Binder changes against ribosomal RNA large subunit methyltransferase H

This site asked a small helical protein to cover a patch of aliphatic and aromatic side chains while accommodating the charged and polar groups around it. The target was ribosomal RNA large subunit methyltransferase H from unclassified Gammaproteobacteria, possibly a single domain of it. All structures and binding outcomes here came from prediction, and none was measured.

Target sequence: MVEICIISVSSRQPDWISDGFTSYATRLKSNYKIQLLDVPILTRSKNMNLETAIEKEGQLVLKKIPNNAFVIALDALGESFDTNQLANNLRSWTEFKKIFFLIGGPDGLSEACLTRADKIWSLSSLTFPHGLVRILVIESLYRAYSINLGHPYHRI

Starting binder, a 78-residue minibinder: DESPLLLFAKAYEALQNGDEEKIEELLRKIKEKIKNTDLEELEIQREIISYLARKIAENSDNPAAKEIYEELKKIFSQ

Structure prediction before any mutation:
Amino acid sequence: MVEICIISVSSRQPDWISDGFTSYATRLKSNYKIQLLDVPILTRSKNMNLETAIEKEGQLVLKKIPNNAFVIALDALGESFDTNQLANNLRSWTEFKKIFFLIGGPDGLSEACLTRADKIWSLSSLTFPHGLVRILVIESLYRAYSINLGHPYHRI
Amino acid sequence: DESPLLLFAKAYEALQNGDEEKIEELLRKIKEKIKNTDLEELEIQREIISYLARKIAENSDNPAAKEIYEELKKIFSQ
């Protein structure tokens, strides 16, 4: 079974975010092993500036990625996919058996994470509340999955 | 084209930032989008968008916020 792992640089999320994610994840579990892994947001302080915190967060993310995984980084400057393009991509990505989506913290993903990524994906040119991005990702994957099955969830 | 979930997420962020012009714009987009979205899609998002709509209605003076929350309650009572 293909593994989809979402790694998010994040703080603890309220139950309604966790429940929202689970609502979509349970609908995908017939075809995918779904995992959500959190990496802590490091405190920006006098002893740890912004660039250093982002870099260290990135190293924690990279530690969780197997060498043979296909990696998609979420970044506002990445490539936009319409829903049919995402459905086609999802079919192709399953060749790798392990598909990893990387979500940065409030200040984005490190350069090392972006360099590791096989694809860089933009959900929107706008920023989102931290913690909601995971739901937007899993919803997009469910929509792509529904297209690949011919399920009526998605309409163009 | 933006999904209902995406639009609600943006409106929630605008509320947290106190950006009243952005909230007004997004609430107009949300009203149009929920009218044009199938019930099956809305049902899967139900818990998330209902929570966000309620929080927006509780914390915004824009009357559209309450109208959207009431419209969702009506939709989900079917």

The binder began with its first and third helices against the target. On helix 1, L5 and L6 together covered the target's F128, I135, L136 and E139, and K10 hydrogen-bonded to target S124. On helix 3, E41, I44, Q45, I48 and Y51 ran from the target's R143 and Y153 past Y24 to W16. Each variant was made from the best design so far and compared with it.

The L52S variant ranked lower and was dropped. Binder L52, on helix 3, had made no consistent contact with the target, yet serine left the complex without a reliable pose. The leucine may have supported the binder's own packing, but the contacts did not explain the loss.

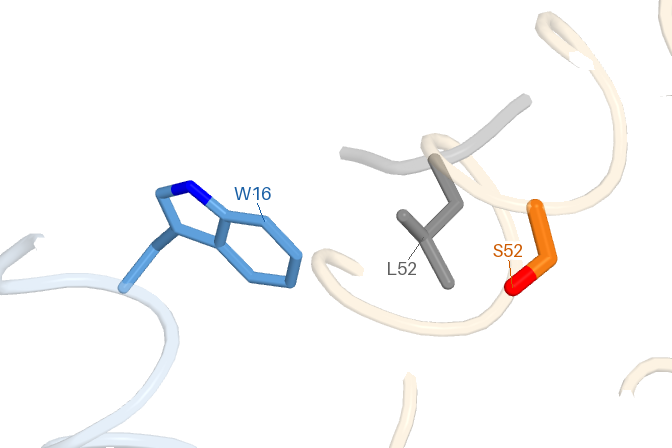
L52S near target W16, with the old side chain in gray, the new one in orange and target residues in blue, as in every close-up. In every panel, a dashed line is a polar contact in that particular model; the discussion ignores those that don't recur across predictions.

A9E was predicted to be damaging and was not kept. The helix 1 alanine had just grazed the target's F128 and L132, and with glutamate no dependable placement emerged. A longer, charged side chain probably fitted poorly against these nonpolar neighbours.

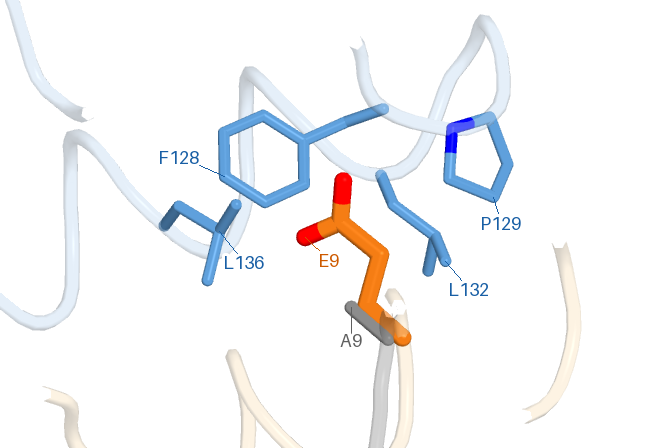
A9E laid onto the earlier design's pose, with target F128, P129, L132 and L136.

With E47F, the modelled interaction got weaker, and the starting design stayed in place. The helix 3 glutamate had no lasting target contact to lose, and the phenylalanine variant could not be positioned with confidence, so the cause remained unclear.

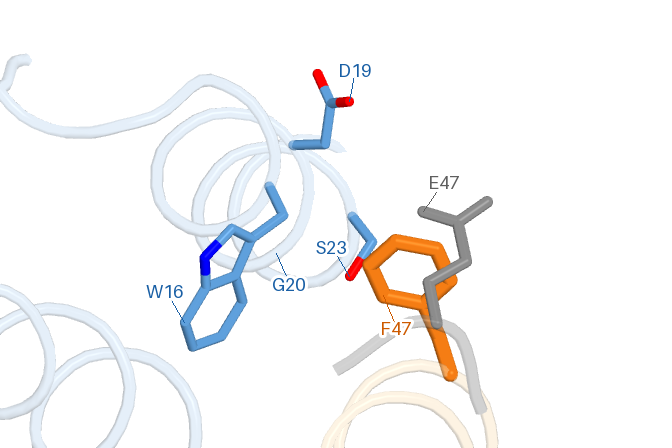
E47F with target W16, D19, G20 and S23.

D38V was predicted to be tolerated, ranking about level, and was not adopted. The loop aspartate had made no regular contact, whereas valine rested against the target's R155. That peripheral touch apparently added little.

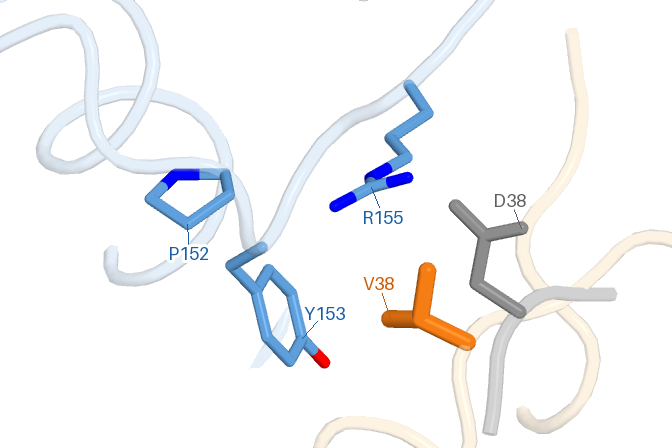
D38V with target P152, Y153 and R155.

E47K ranked higher and became the best design so far. Where glutamate had found no partner, lysine lay against the target's D19 and formed a salt bridge with it. Binder Q45 also settled against target Y24. Since phenylalanine here had ranked lower, the benefit probably came from supplying a complementary charge, beyond simply removing an acid.

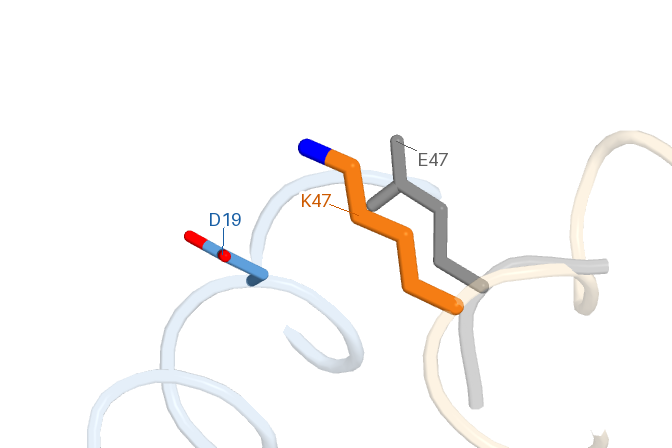
E47K with target D19.

A9D together with I48A gave a large predicted loss, and both were discarded. In the best design so far, A9 sat against the target's F128 and L136. Aspartate kept L136 but turned to hydrogen bonds with target S124 and T127. On helix 3, I48 had touched target W16, G20 and I135, while alanine reached only W16. The binder shifted, and its L6 and K10 came away from F128. The acid was suspect, given A9E, but the two changes could not be separated.

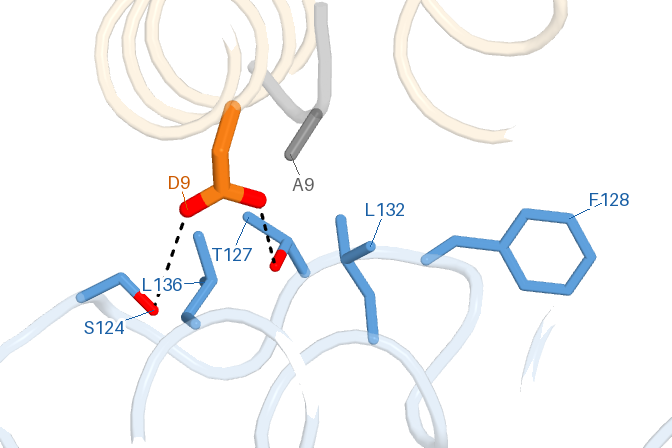
A9D with target S124, T127, F128, L132 and L136.

The variant carrying E40S and Y51F, both on helix 3, was inferior by the score and was set aside. Serine gave up a marginal contact with the target's H151. Phenylalanine still leaned on target W16 but lacked the hydroxyl with which tyrosine had hydrogen-bonded to it. Binder K47 also stopped packing against D19, and a salt bridge that binder D38 had by then formed with target R155 disappeared. The missing hydroxyl was a plausible cause, though it was never tested alone.

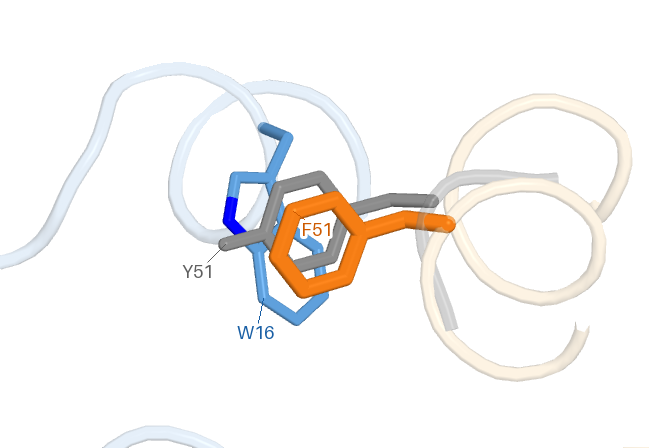
Y51F with target W16.

Combining D1K with L52P made the modelled interaction much weaker, so neither went forward. Lysine lost the hydrogen bond between the binder's N-terminal aspartate and target T83. Proline touched target W16, as L52 now did, but the pose moved and binder L5 left target L136 and E139. Proline lacks a backbone amide hydrogen and may have distorted helix 3, although D1K could have contributed.

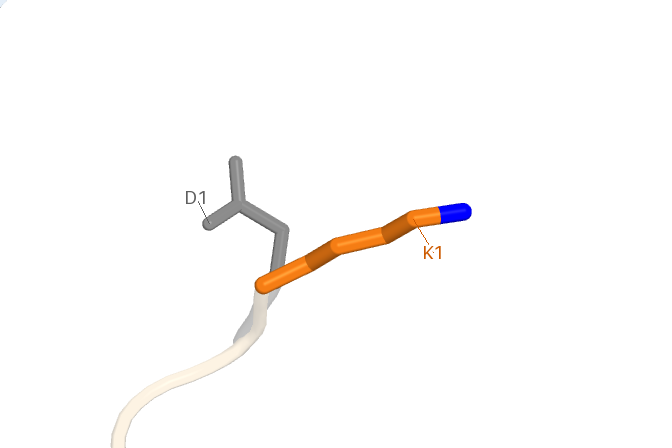
D1K, with the old binder laid onto the new pose and no target residue close enough to be drawn.

Y12W ranked lower and was rejected. Like the tyrosine on helix 1, tryptophan lay against the target's P129, but the binder lost contacts elsewhere: L6 with F128, I44 with Y142 and L52 with W16. The larger ring may have disturbed the seating of both helices.

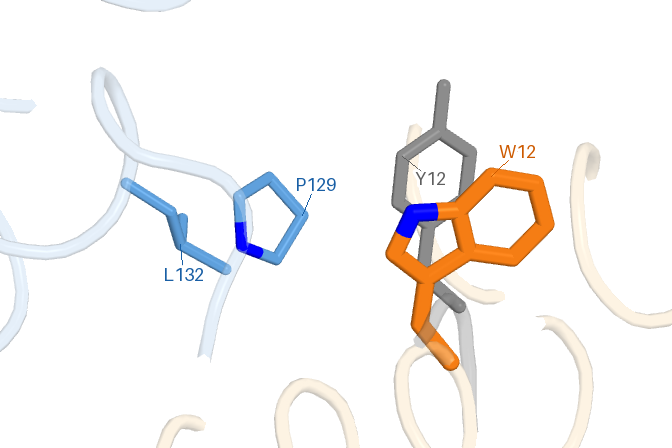
Y12W with target P129 and L132.

Y12L was a predicted loss, leaving tyrosine in place. Leucine did not hold the contact with target P129, and binder K47 no longer packed against target D19. Aromatic rings stack well on proline, and the two substitutions together suggested that this spot suited a ring of about tyrosine's size.

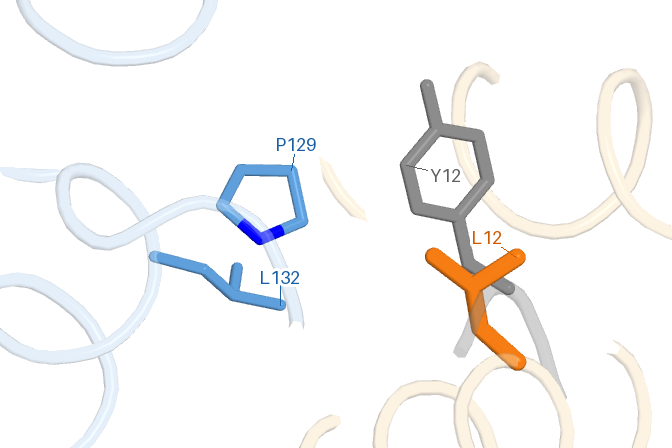
Y12L with target P129 and L132.

P4K was predicted to be severely damaging and was abandoned. The proline, at the start of helix 1, had no persistent target contact. Lysine reached the target's I156, but in a shifted pose where binder L5 lost target I135 and the D38 salt bridge to R155 was gone. Proline often favors the beginning of a helix, so it may have helped position the neighbouring leucines.

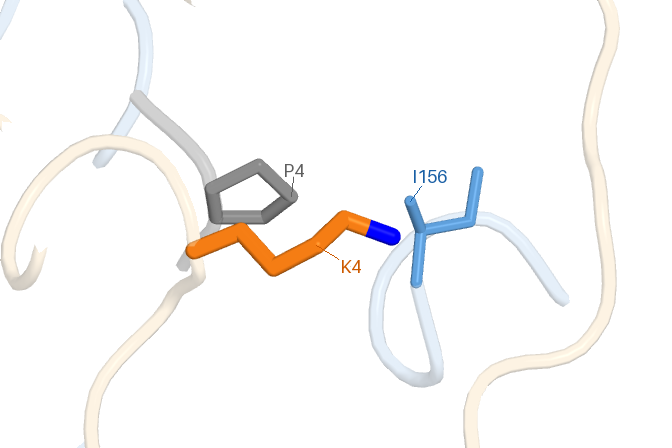
P4K with target I156.

E13R left the ranking essentially unchanged and was not taken up. The helix 1 glutamate had touched and hydrogen-bonded to the target's T127. Arginine did both and added a hydrogen bond to that residue's backbone. A neutral hydroxyl can partner either side chain, which may explain the indifference to charge.

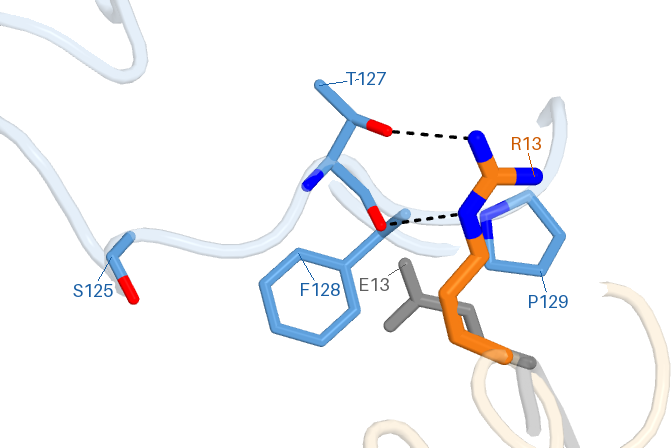
E13R with target S125, T127, F128 and P129.

With L6F, the modelled interaction got stronger, and the change joined E47K in the best design so far. Leucine had been touching only the target's F128, whereas phenylalanine spanned L123, F128 and L136. The broad ring seemed to fill this hydrophobic hollow more completely. Binder S3 also gained a hydrogen bond to target E139, and binder L52 reached target L132.

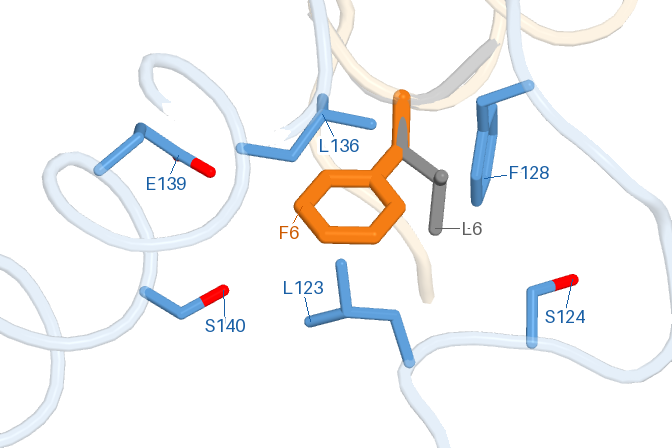
L6F with target L123, S124, F128, L136, E139 and S140.

E40Q scored about the same, so glutamate stayed. The amide lost the faint contact with target H151 and made no other. That suggested the charge here mattered little and pointed, indirectly, to Y51F as the likelier source of the loss with E40S and Y51F.

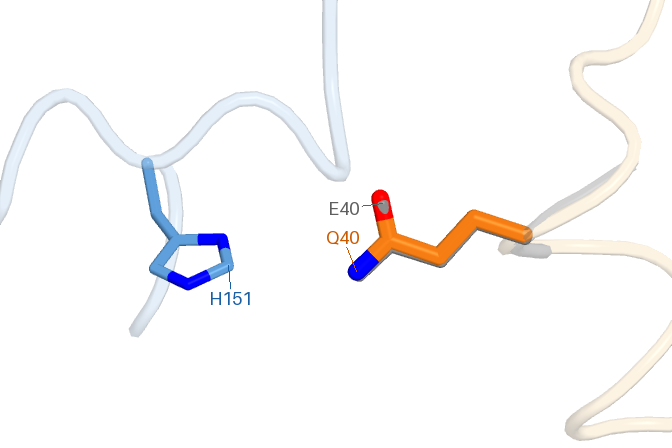
E40Q with target H151.

I23L with I48T was superior by the score, and both were carried forward. Binder position 23, on helix 2, had no steady target contact with either side chain. Threonine at 48 kept target W16 but gave up G20 and I135, so the contacts did not account for the predicted gain. A better fit of the smaller side chain or better packing within the binder was possible, and neither change could be credited alone. Alanine at 48 had lost the same contacts, so their loss alone was unlikely to explain the result with A9D and I48A.

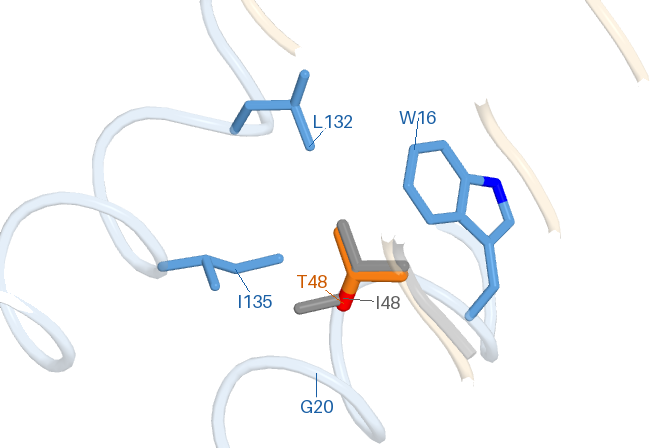
I48T with target W16, G20, L132 and I135.

The pair E2R and F6Q ranked far lower and was discarded. Arginine, in the N-terminal loop, only brushed the target's S124 and L126, where glutamate had made no contact. Glutamine traded the ring's packing on target L123, F128 and L136 for glancing contacts with F128, L136 and E139. Binder A9, Y12 and L52 also lost L136, P129 and L132, respectively. A polar amide in the hydrophobic hollow was the likelier cause, consistent with L6F, though E2R was not isolated.

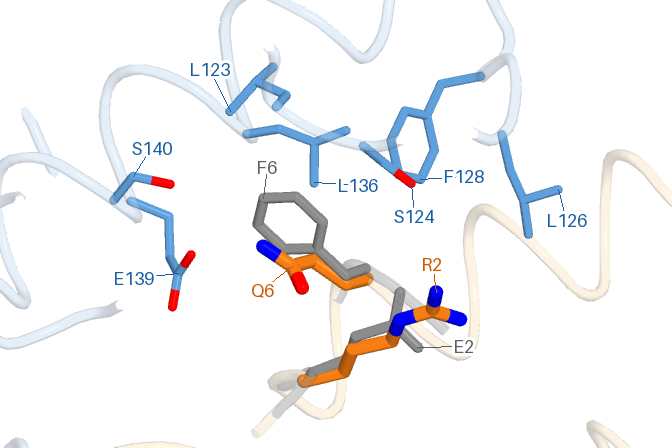
F6Q and E2R with target L123, S124, L126, F128, L136, E139 and S140.

K22H with N36D, both on helix 2, was predicted to be neutral and was not retained. Histidine sat more fully against the target's L126 than lysine had, while position 36 stayed out of contact. As with D38V, an extra contact at the edge brought no predicted gain.

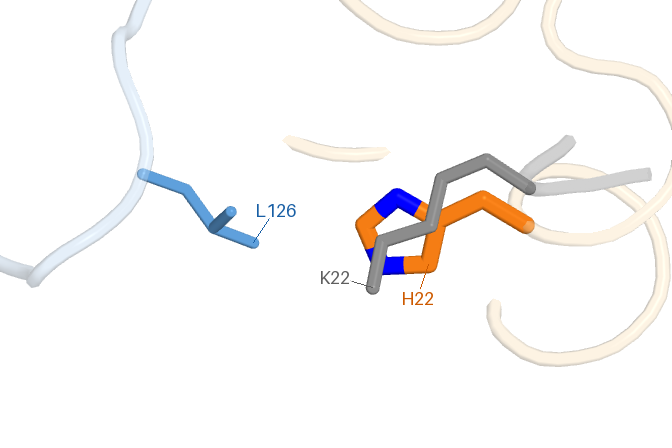
K22H with target L126.

The best design overall carried L6F, I23L, E47K and I48T. It ranked far higher than the start, with a confidently predicted interface.

Final binder: DESPLFLFAKAYEALQNGDEEKLEELLRKIKEKIKNTDLEELEIQRKTISYLARKIAENSDNPAAKEIYEELKKIFSQ

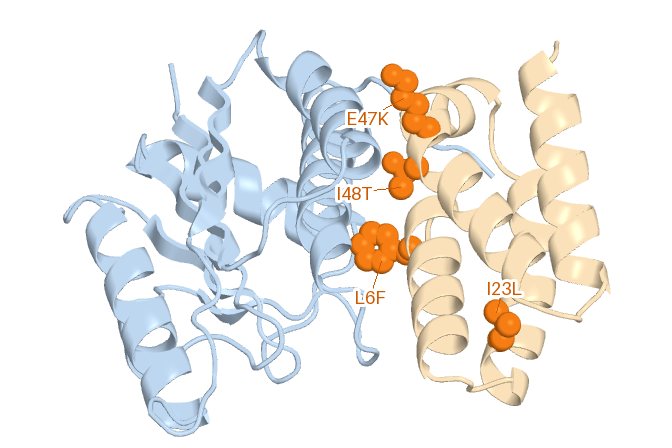
The final complex, with the target in pale blue, the binder in pale orange and side chains that differ from the start as orange spheres.

The predictions favored a hydrophobic core on binder helix 1: an aromatic ring at 6 against the target's L123, F128 and L136, a small uncharged residue at 9, and tyrosine at 12 on target P129. On helix 3, they favored lysine at 47 opposite target D19, with Y51 and L52 against target W16. Threonine at 48 suited that same tryptophan, at least alongside L23. Binder L5, K10, E41, I44 and Q45 carried much of the remaining interface but were never varied, and E41 still lay near the like charge of target E139.

The predictions argued against acids at binder position 9, phenylalanine at 47, serine at 52, lysine in place of P4, and tryptophan or leucine at 12. Less certainly, because they came in pairs, they disfavored glutamine at 6, phenylalanine at 51 and proline at 52. Added contacts at the rim counted for little, and the designs that ranked higher kept both helices seated while filling the hollow beside target F128 or pairing a charge with target D19.